# Recognition of a THUMP domain by a minibinder

The surface covered by the binder centred on a helix in the THUMP domain of ribosomal RNA large subunit methyltransferase K/L from *Mannheimia succiniciproducens*. There a phenylalanine and a methionine formed a nonpolar patch among charged and polar side chains.

Target sequence: TQYRALLWSRLSSRILLPIVKTKIYSDLDLYSAVVRQNWLAYFDERVRFLVDFNGTNREIRHTQFGAMRVKDGIVDYFERNGKARPNVDKDYPDIRIHAYLNRDDLVLSLDL

Starting binder, 64 residues: NYDDYYDDKVSDFSEDDIEHLKELLRSYKRNGVKFKYAHSNASLGKKIAEELGDKELKEILKGN

Predicted complex (target, then binder):
């Protein structure tokens, strides 16, 4: 029921709001998928964020390189839109971006 | 100037990780992607090249 689902969600400590689910076949596809999203619909350039990148595949074999590409895409989106670049904060982010990569499947979400 | 958002140390990256980074940087050059559009990986590459004296990585980073 709604109560059980809501309670379970609070106990899990992770609520993900999906942004995009898409296929990526290269590091360049990852960047392109990220920079194309309308990030201003979710937050503005004053927000501090952190990317949590999970999973690897043949093309992206280290999660930190994936996280860096997602960060680059977000920052470049804001710059393309005439905004200041938002800052990363590893300790006290206002918003967490969750990226999950399974083979070619990428899911980007806001971690509420 | 490099932004200190990254607190990873060069010692956190294996030889395989460094080779993977080299392949990524080469791919950017082959595909005409300026390092400003991959600035986090390019900045990491510069840090690694400086700290380890990696001549191949220095060469990859030239001219982009």
């Amino acid at each position: 029921t709604q109560y059980r689902a809501l309670l379970w969600s609070r106990l899990s400590s992770r609520i993900l709001l999906p942004i995009v689910k898409t296929k990526i076949y290269s590091d360049l596809d990852l960047y392109s998928a990220v920079v194309r999203q309308n990030w201003l619909a979710y937050f503005d350039e004053r927000v501090r964020f952190l990317v949590d990148f999970n999973g690897t595949n043949r093309e992206i074999r280290h999660t930190q390189f994936g996280a860096m590409r997602v960060k680059d895409g977000i920052v470049d989106y804001f710059e393309r839109n005439g905004k200041a670049r938002p800052n990363v904060d590893k300790d006290y982010p206002d918003i967490r971006i969750h990226a999950y990569l399974n083979r070619d499947d990428l899911v980007l979400s806001l971690d509420l | 100037n490099y932004d200190d958002y990254y607190d990873d140390k060069v010692s956190d990256f294996s030889e395989d990780d460094i080779e993977h980074l080299k392949e990524l940087l080469r791919s950017y050059k082959r595909n005409g992607v300026k390092f400003k559009y991959a600035h986090s990986n390019a900045s990491l590459g510069k840090k690694i090249a400086e700290e380890l004296g990696d001549k191949e990585l220095k060469e990859i980073l030239k001219g982009n």

The binder's Phe13, Leu21, Leu24 and Leu44 lay against the patch, target Phe65 and Met68. His20, in the binder's first helix, met the target loop carrying Arg61, while His39 and Ser40, in its second helix, hydrogen-bonded to target Asp72.

All structures and binding effects described here were computed, not measured. Each variant was made from and compared with the working design, the best so far, and its mutations were kept only if it ranked better.

## Serine in place of Asn41

With serine in place of Asn41, the binder ranked worse. The asparagine, in the second helix, had only grazed target Phe65, Met68, Arg69 and Asp72. The variant could not be placed reliably on the target, so the cause remained unclear.

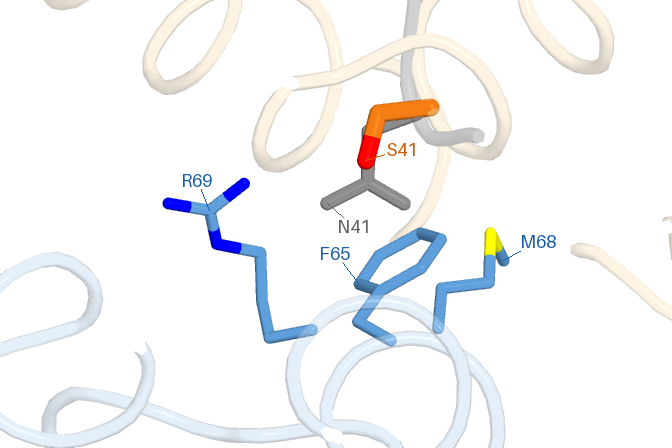
Serine (orange) in place of binder Asn41 (gray), with target Phe65, Met68 and Arg69 in blue. Throughout, dashed lines are the polar contacts of just the one model drawn; the text goes by what most predictions agree on, which may be fewer bonds.

## Serine in place of Asp8

Serine in place of Asp8 was expected to give a stronger binder, and it entered the working design. Both residues hydrogen-bonded from this loop position to target Gln64, and binder Phe13 lost its packing against that glutamine. The contacts therefore did not explain the gain.

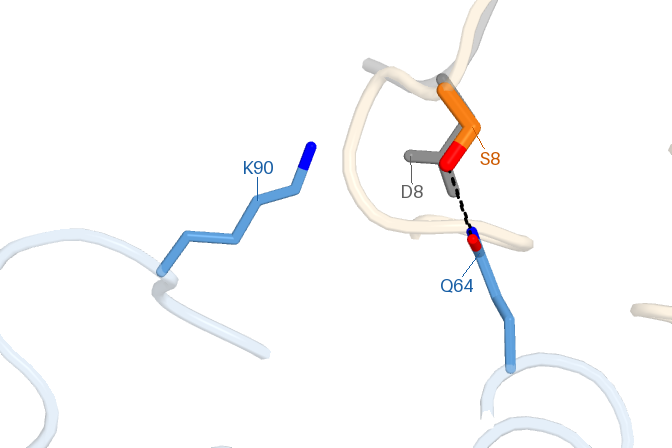
Serine in place of binder Asp8, with target Gln64 and Lys90.

## Glutamine in place of His20

The variant with glutamine in place of His20 ranked worse. Glutamine still hydrogen-bonded to target Arg61 and rested against Arg61 and Phe65, but the bond to the target backbone moved from Arg61 to Glu59. Binder His39 gained a hydrogen bond to target Arg85. These exchanges revealed no obvious defect.

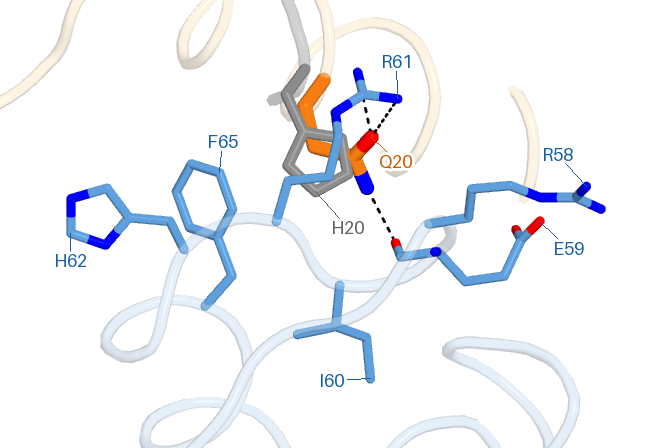
Glutamine in place of binder His20, with target Glu59, Arg61 and Phe65.

## Phenylalanine in place of Tyr2, alanine in place of Asp3

A weaker binder was predicted for phenylalanine in place of Tyr2 with alanine in place of Asp3. In the binder's opening loop, the tyrosine had brushed target Lys71 and the aspartate had lacked a lasting partner. No dependable complex emerged, and neither mutation could be singled out.

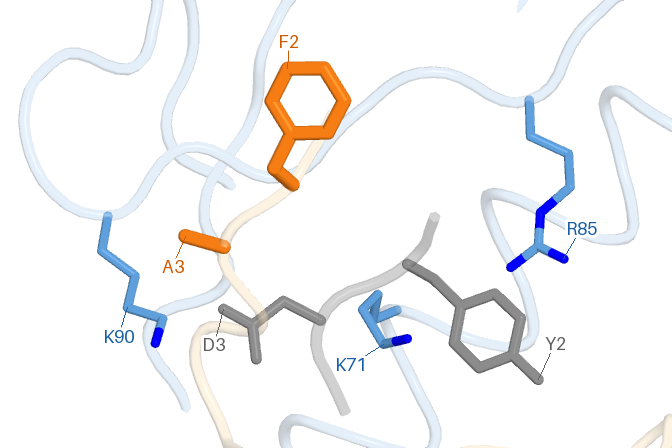
Phenylalanine and alanine in place of binder Tyr2 and Asp3, overlaid on the earlier pose, with target Lys71, Arg85 and Lys90.

## Aspartate, isoleucine, tryptophan and lysine in place of His20, Leu24, Ala38 and Ser40

This variant combined aspartate in place of His20, isoleucine in place of Leu24, tryptophan in place of Ala38 and lysine in place of Ser40, and ranked far worse. Its position on the target was uncertain. Previously, His20 had engaged target Arg61, Leu24 had covered target Asp27 and Phe65, Ala38 had skimmed target Arg69 and Asp72, and Ser40 had hydrogen-bonded to target Lys71 and Asp72. The larger side chains may have crowded the target helix, but the effects were inseparable.

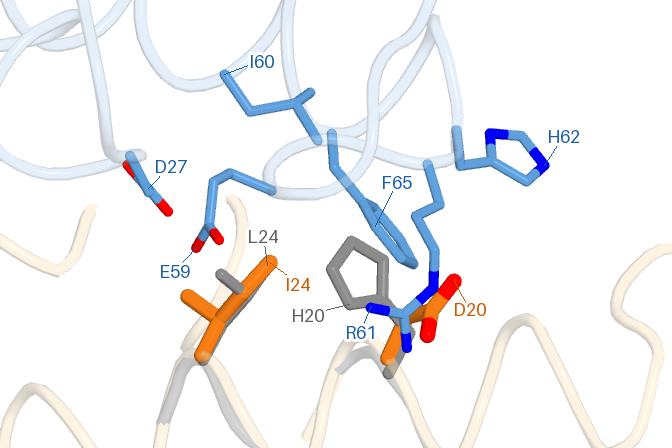
Aspartate and isoleucine in place of binder His20 and Leu24, overlaid on the earlier pose, with target Asp27, Arg61 and Phe65.

## Tryptophan in place of Asp3, aspartate in place of His20

Tryptophan in place of Asp3 with aspartate in place of His20 ranked worse. The tryptophan scarcely reached target Lys71. Asp20 formed a salt bridge with target Arg61 but lacked the histidine's packing, and binder Glu23 lost its own bridge to that arginine, suggesting that one carboxylate had merely displaced another. Binder Asp7 also lost its bridge to target Lys90, and binder Phe13 its packing against target Phe65. New contacts elsewhere, including those with target His62 and Arg69, apparently did not compensate.

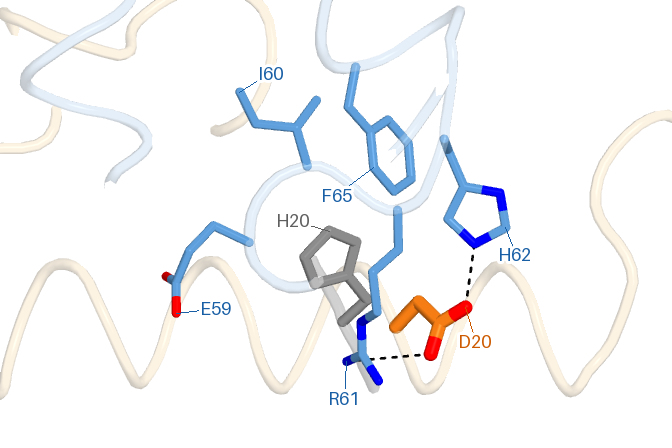
Aspartate in place of binder His20, with target Arg61, His62 and Phe65.

## Glutamine in place of His20 and Asn41

With glutamine in place of both His20 and Asn41, the variant was expected to be a weaker binder. The histidine had held target Arg61, and the asparagine had sat loosely over the nonpolar patch. The new contacts could not be modelled with confidence. Since Gln20 alone had already ranked worse, the part played by Gln41 was unknown.

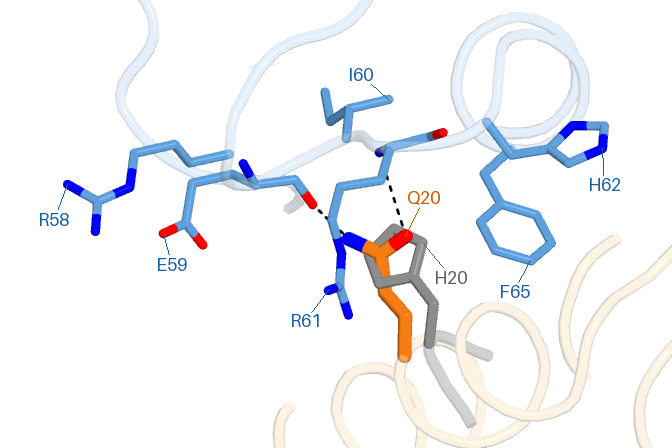
Glutamine in place of binder His20, with target Glu59, Arg61 and Phe65.

## Arginine in place of Leu24

Arginine in place of Leu24 ranked far worse. The leucine had packed from the first helix against target Asp27 and Phe65, whereas the variant found no convincing bound arrangement. Although arginine can pair with aspartate, the cost of burying its charge beside the phenylalanine may have dominated.

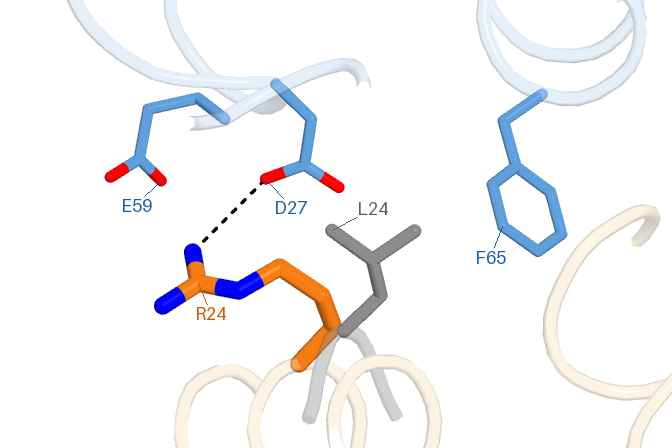
Arginine in place of binder Leu24, with target Asp27, Glu59 and Phe65.

## Serine in place of His39

Serine in place of His39 left the ranking about the same and was not kept. Serine preserved the backbone and side-chain hydrogen bonds to target Asp72, while giving up packing against it and a bond to target Asp76. The histidine's extra contacts thus seemed to add little.

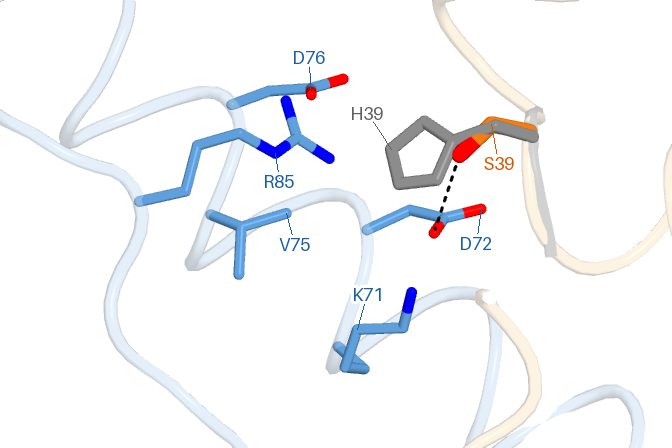
Serine in place of binder His39, with target Asp72, Asp76 and Arg85.

## Tyrosine in place of Leu24, leucine in place of Asn41

Tyrosine in place of Leu24 with leucine in place of Asn41 ranked better, and both joined the working design. Tyr24 retained the packing against target Asp27 and Phe65 and added a hydrogen bond to the backbone of target Glu59. Leu41 settled against target Phe65, Met68 and Arg69, which asparagine had hardly reached. Binder Tyr28 switched from packing against target Arg69 to hydrogen-bonding with it. Fuller burial of the nonpolar patch was a plausible cause, though neither mutation was tested alone.

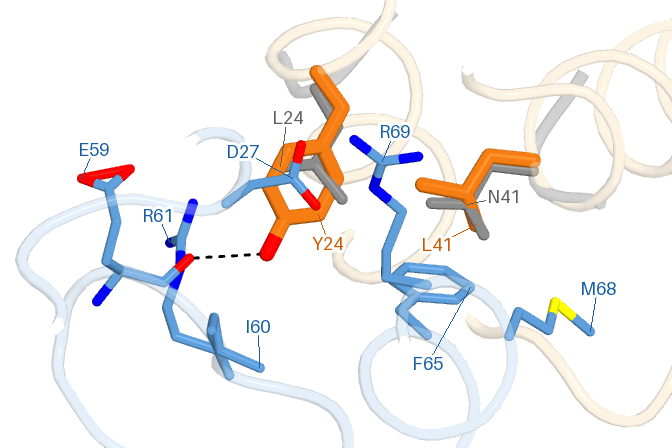
Tyrosine and leucine in place of binder Leu24 and Asn41, with target Asp27, Glu59, Phe65, Met68 and Arg69.

## Glutamine in place of His20, serine in place of His39

Glutamine in place of His20 with serine in place of His39 was expected to make a stronger binder, and both were carried forward. Gln20 now hydrogen-bonded to the target backbone at Glu59 as well as Arg61, while still packing against Arg61 and Phe65. Ser39 again held target Asp72 and released Asp76. Binder Tyr5 and Asp17 gained packing, whereas binder Tyr2, Glu23 and Val33 lost contacts.

Separately, these mutations had ranked worse and about the same. The difference may have come from their pairing or from the changed surroundings, since binder Tyr24 now bonded to the same target loop as Gln20.

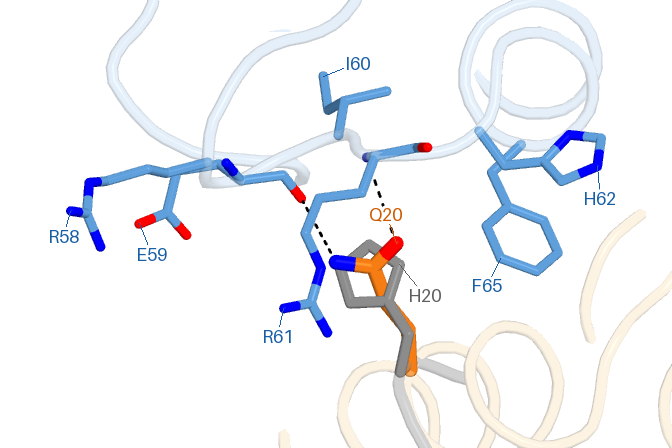
Glutamine in place of binder His20, with target Glu59, Arg61 and Phe65.

## Asparagine in place of Asp12, valine in place of Leu44

The binder ranked worse with asparagine in place of Asp12 and valine in place of Leu44. Leucine had reached from the second helix to target Phe65 and Met68, but the shorter valine met only Met68. Loop residue 12 lost its faint contact with target His62 and Gln64, and binder Gln20 lost its bond to the backbone of target Arg61. Thinner coverage of the patch may have outweighed new polar contacts from binder Asp17 and Glu23, although neither mutation was isolated.

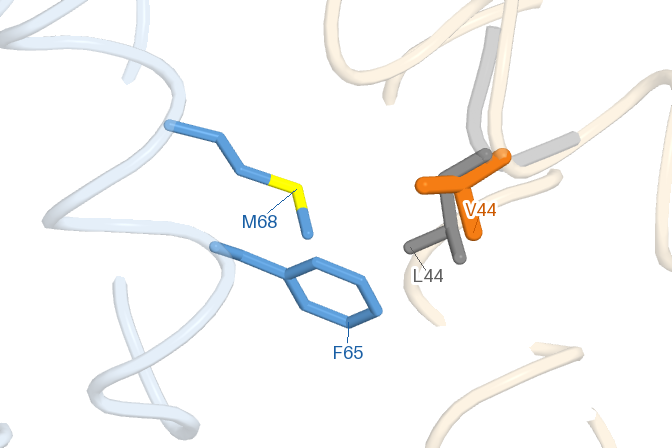
Valine in place of binder Leu44, with target Phe65 and Met68.

## Arginine in place of Phe13, alanine in place of Leu44

Arginine in place of Phe13 with alanine in place of Leu44 was predicted to yield a weaker binder. The loop phenylalanine had lain against target His62, Gln64 and Phe65, but arginine made no persistent contact, and alanine only brushed target Met68. Binder Asp16 gained polar contacts with target Arg61 and His62, which apparently could not replace the combined loss of nonpolar packing.

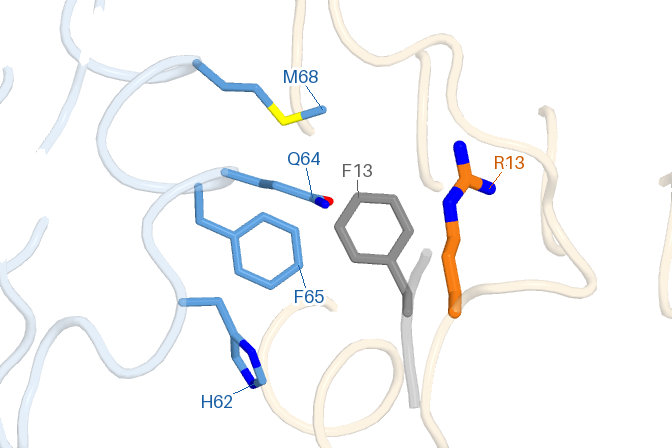
Arginine in place of binder Phe13, with target His62, Gln64 and Phe65.

## Glutamate in place of Asp16

Glutamate in place of Asp16 ranked roughly level with the working design and was set aside. Neither acid steadily engaged the target from this first-helix position. Binder Glu23 regained its salt bridge to target Arg61 without evident benefit.

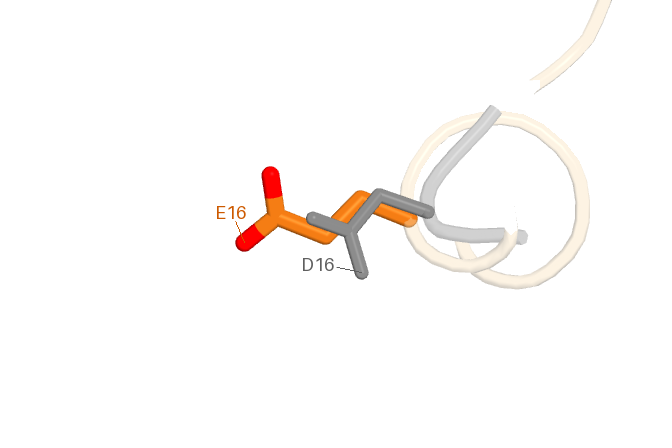
Glutamate in place of binder Asp16, with no target residue near enough to draw.

## Valine, alanine, glutamate and glutamine in place of Ala42, Gly45, Lys55 and Asn64

Valine in place of Ala42, alanine in place of Gly45, glutamate in place of Lys55 and glutamine in place of Asn64 together ranked better, and all were kept. None of these binder positions had lasting target contact before or after. Elsewhere, binder Asp7 regained its bridge to target Lys90 and binder Val33 its packing against target Leu28, while binder Tyr5 left target Lys71. Alanine favors helices more than glycine does, so a steadier second helix was one possible explanation, but no single mutation could be credited.

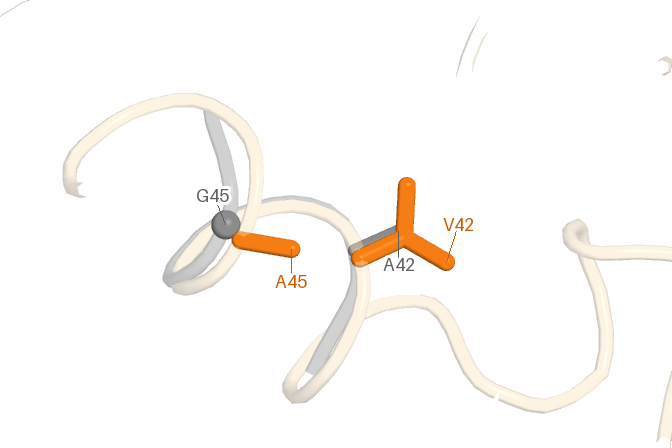
Valine and alanine in place of binder Ala42 and Gly45, with no target residue near enough to draw.

## Valine in place of Ser40

Valine in place of Ser40 was expected to give a far weaker binder. Valine packed against target Met68, Lys71 and Asp72 and kept the backbone bond to Asp72, but the serine hydroxyl's bonds to Lys71 and Asp72 disappeared. Binder Ser39 also lost its side-chain bond to that aspartate. Covering charged groups without offering them polar partners was the likely penalty.

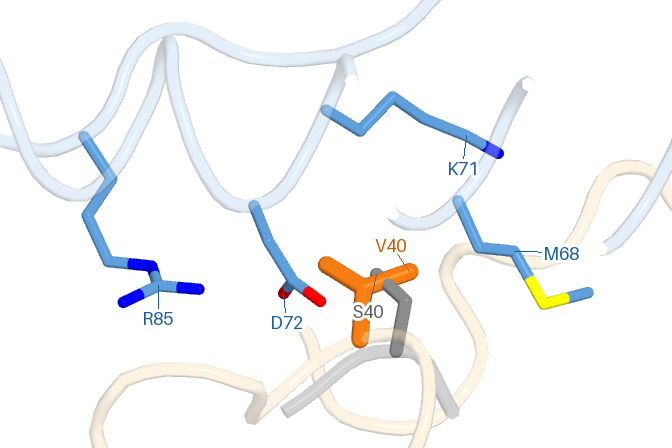
Valine in place of binder Ser40, with target Met68, Lys71 and Asp72.

## The final design

The best design ranked far better than the start, and its interface was predicted with confidence. Its new residues were Ser8, Gln20, Tyr24, Ser39, Leu41, Val42, Ala45, Glu55 and Gln64.

Final binder sequence: NYDDYYDSKVSDFSEDDIEQLKEYLRSYKRNGVKFKYASSLVSLAKKIAEELGDEELKEILKGQ

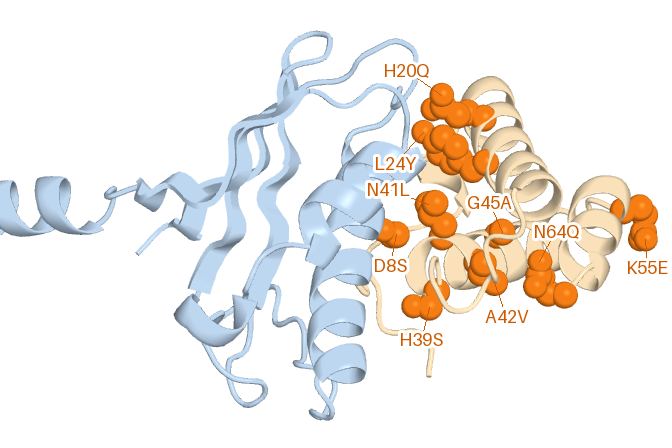
The final complex, with the target pale blue, the binder pale orange and side chains that differ from the start as orange spheres.

## What the target asked of a binder

The predictions favored substantial nonpolar side chains over target Phe65 and Met68, supplied by binder Phe13, Tyr24, Leu41 and Leu44. Variants that put arginine at 13 or 24, serine or glutamine at 41, or a shorter residue at 44 ranked worse, though several carried other mutations.

Around the patch, they favored neutral hydrogen-bonding groups on the binder: Ser8 for target Gln64, Tyr28 for target Asp27 and Arg69, and above all the small hydroxyl side chain of Ser40 for target Lys71 and Asp72. Binder position 39 accepted histidine or serine. Gln20 suited the backbone of the target's Arg61 loop, but was favored only alongside Tyr24, Ser39 and Leu41, and variants with aspartate there ranked worse. By these predictions, the clearest things to avoid were a positive charge at binder position 24 and a nonpolar replacement for Ser40.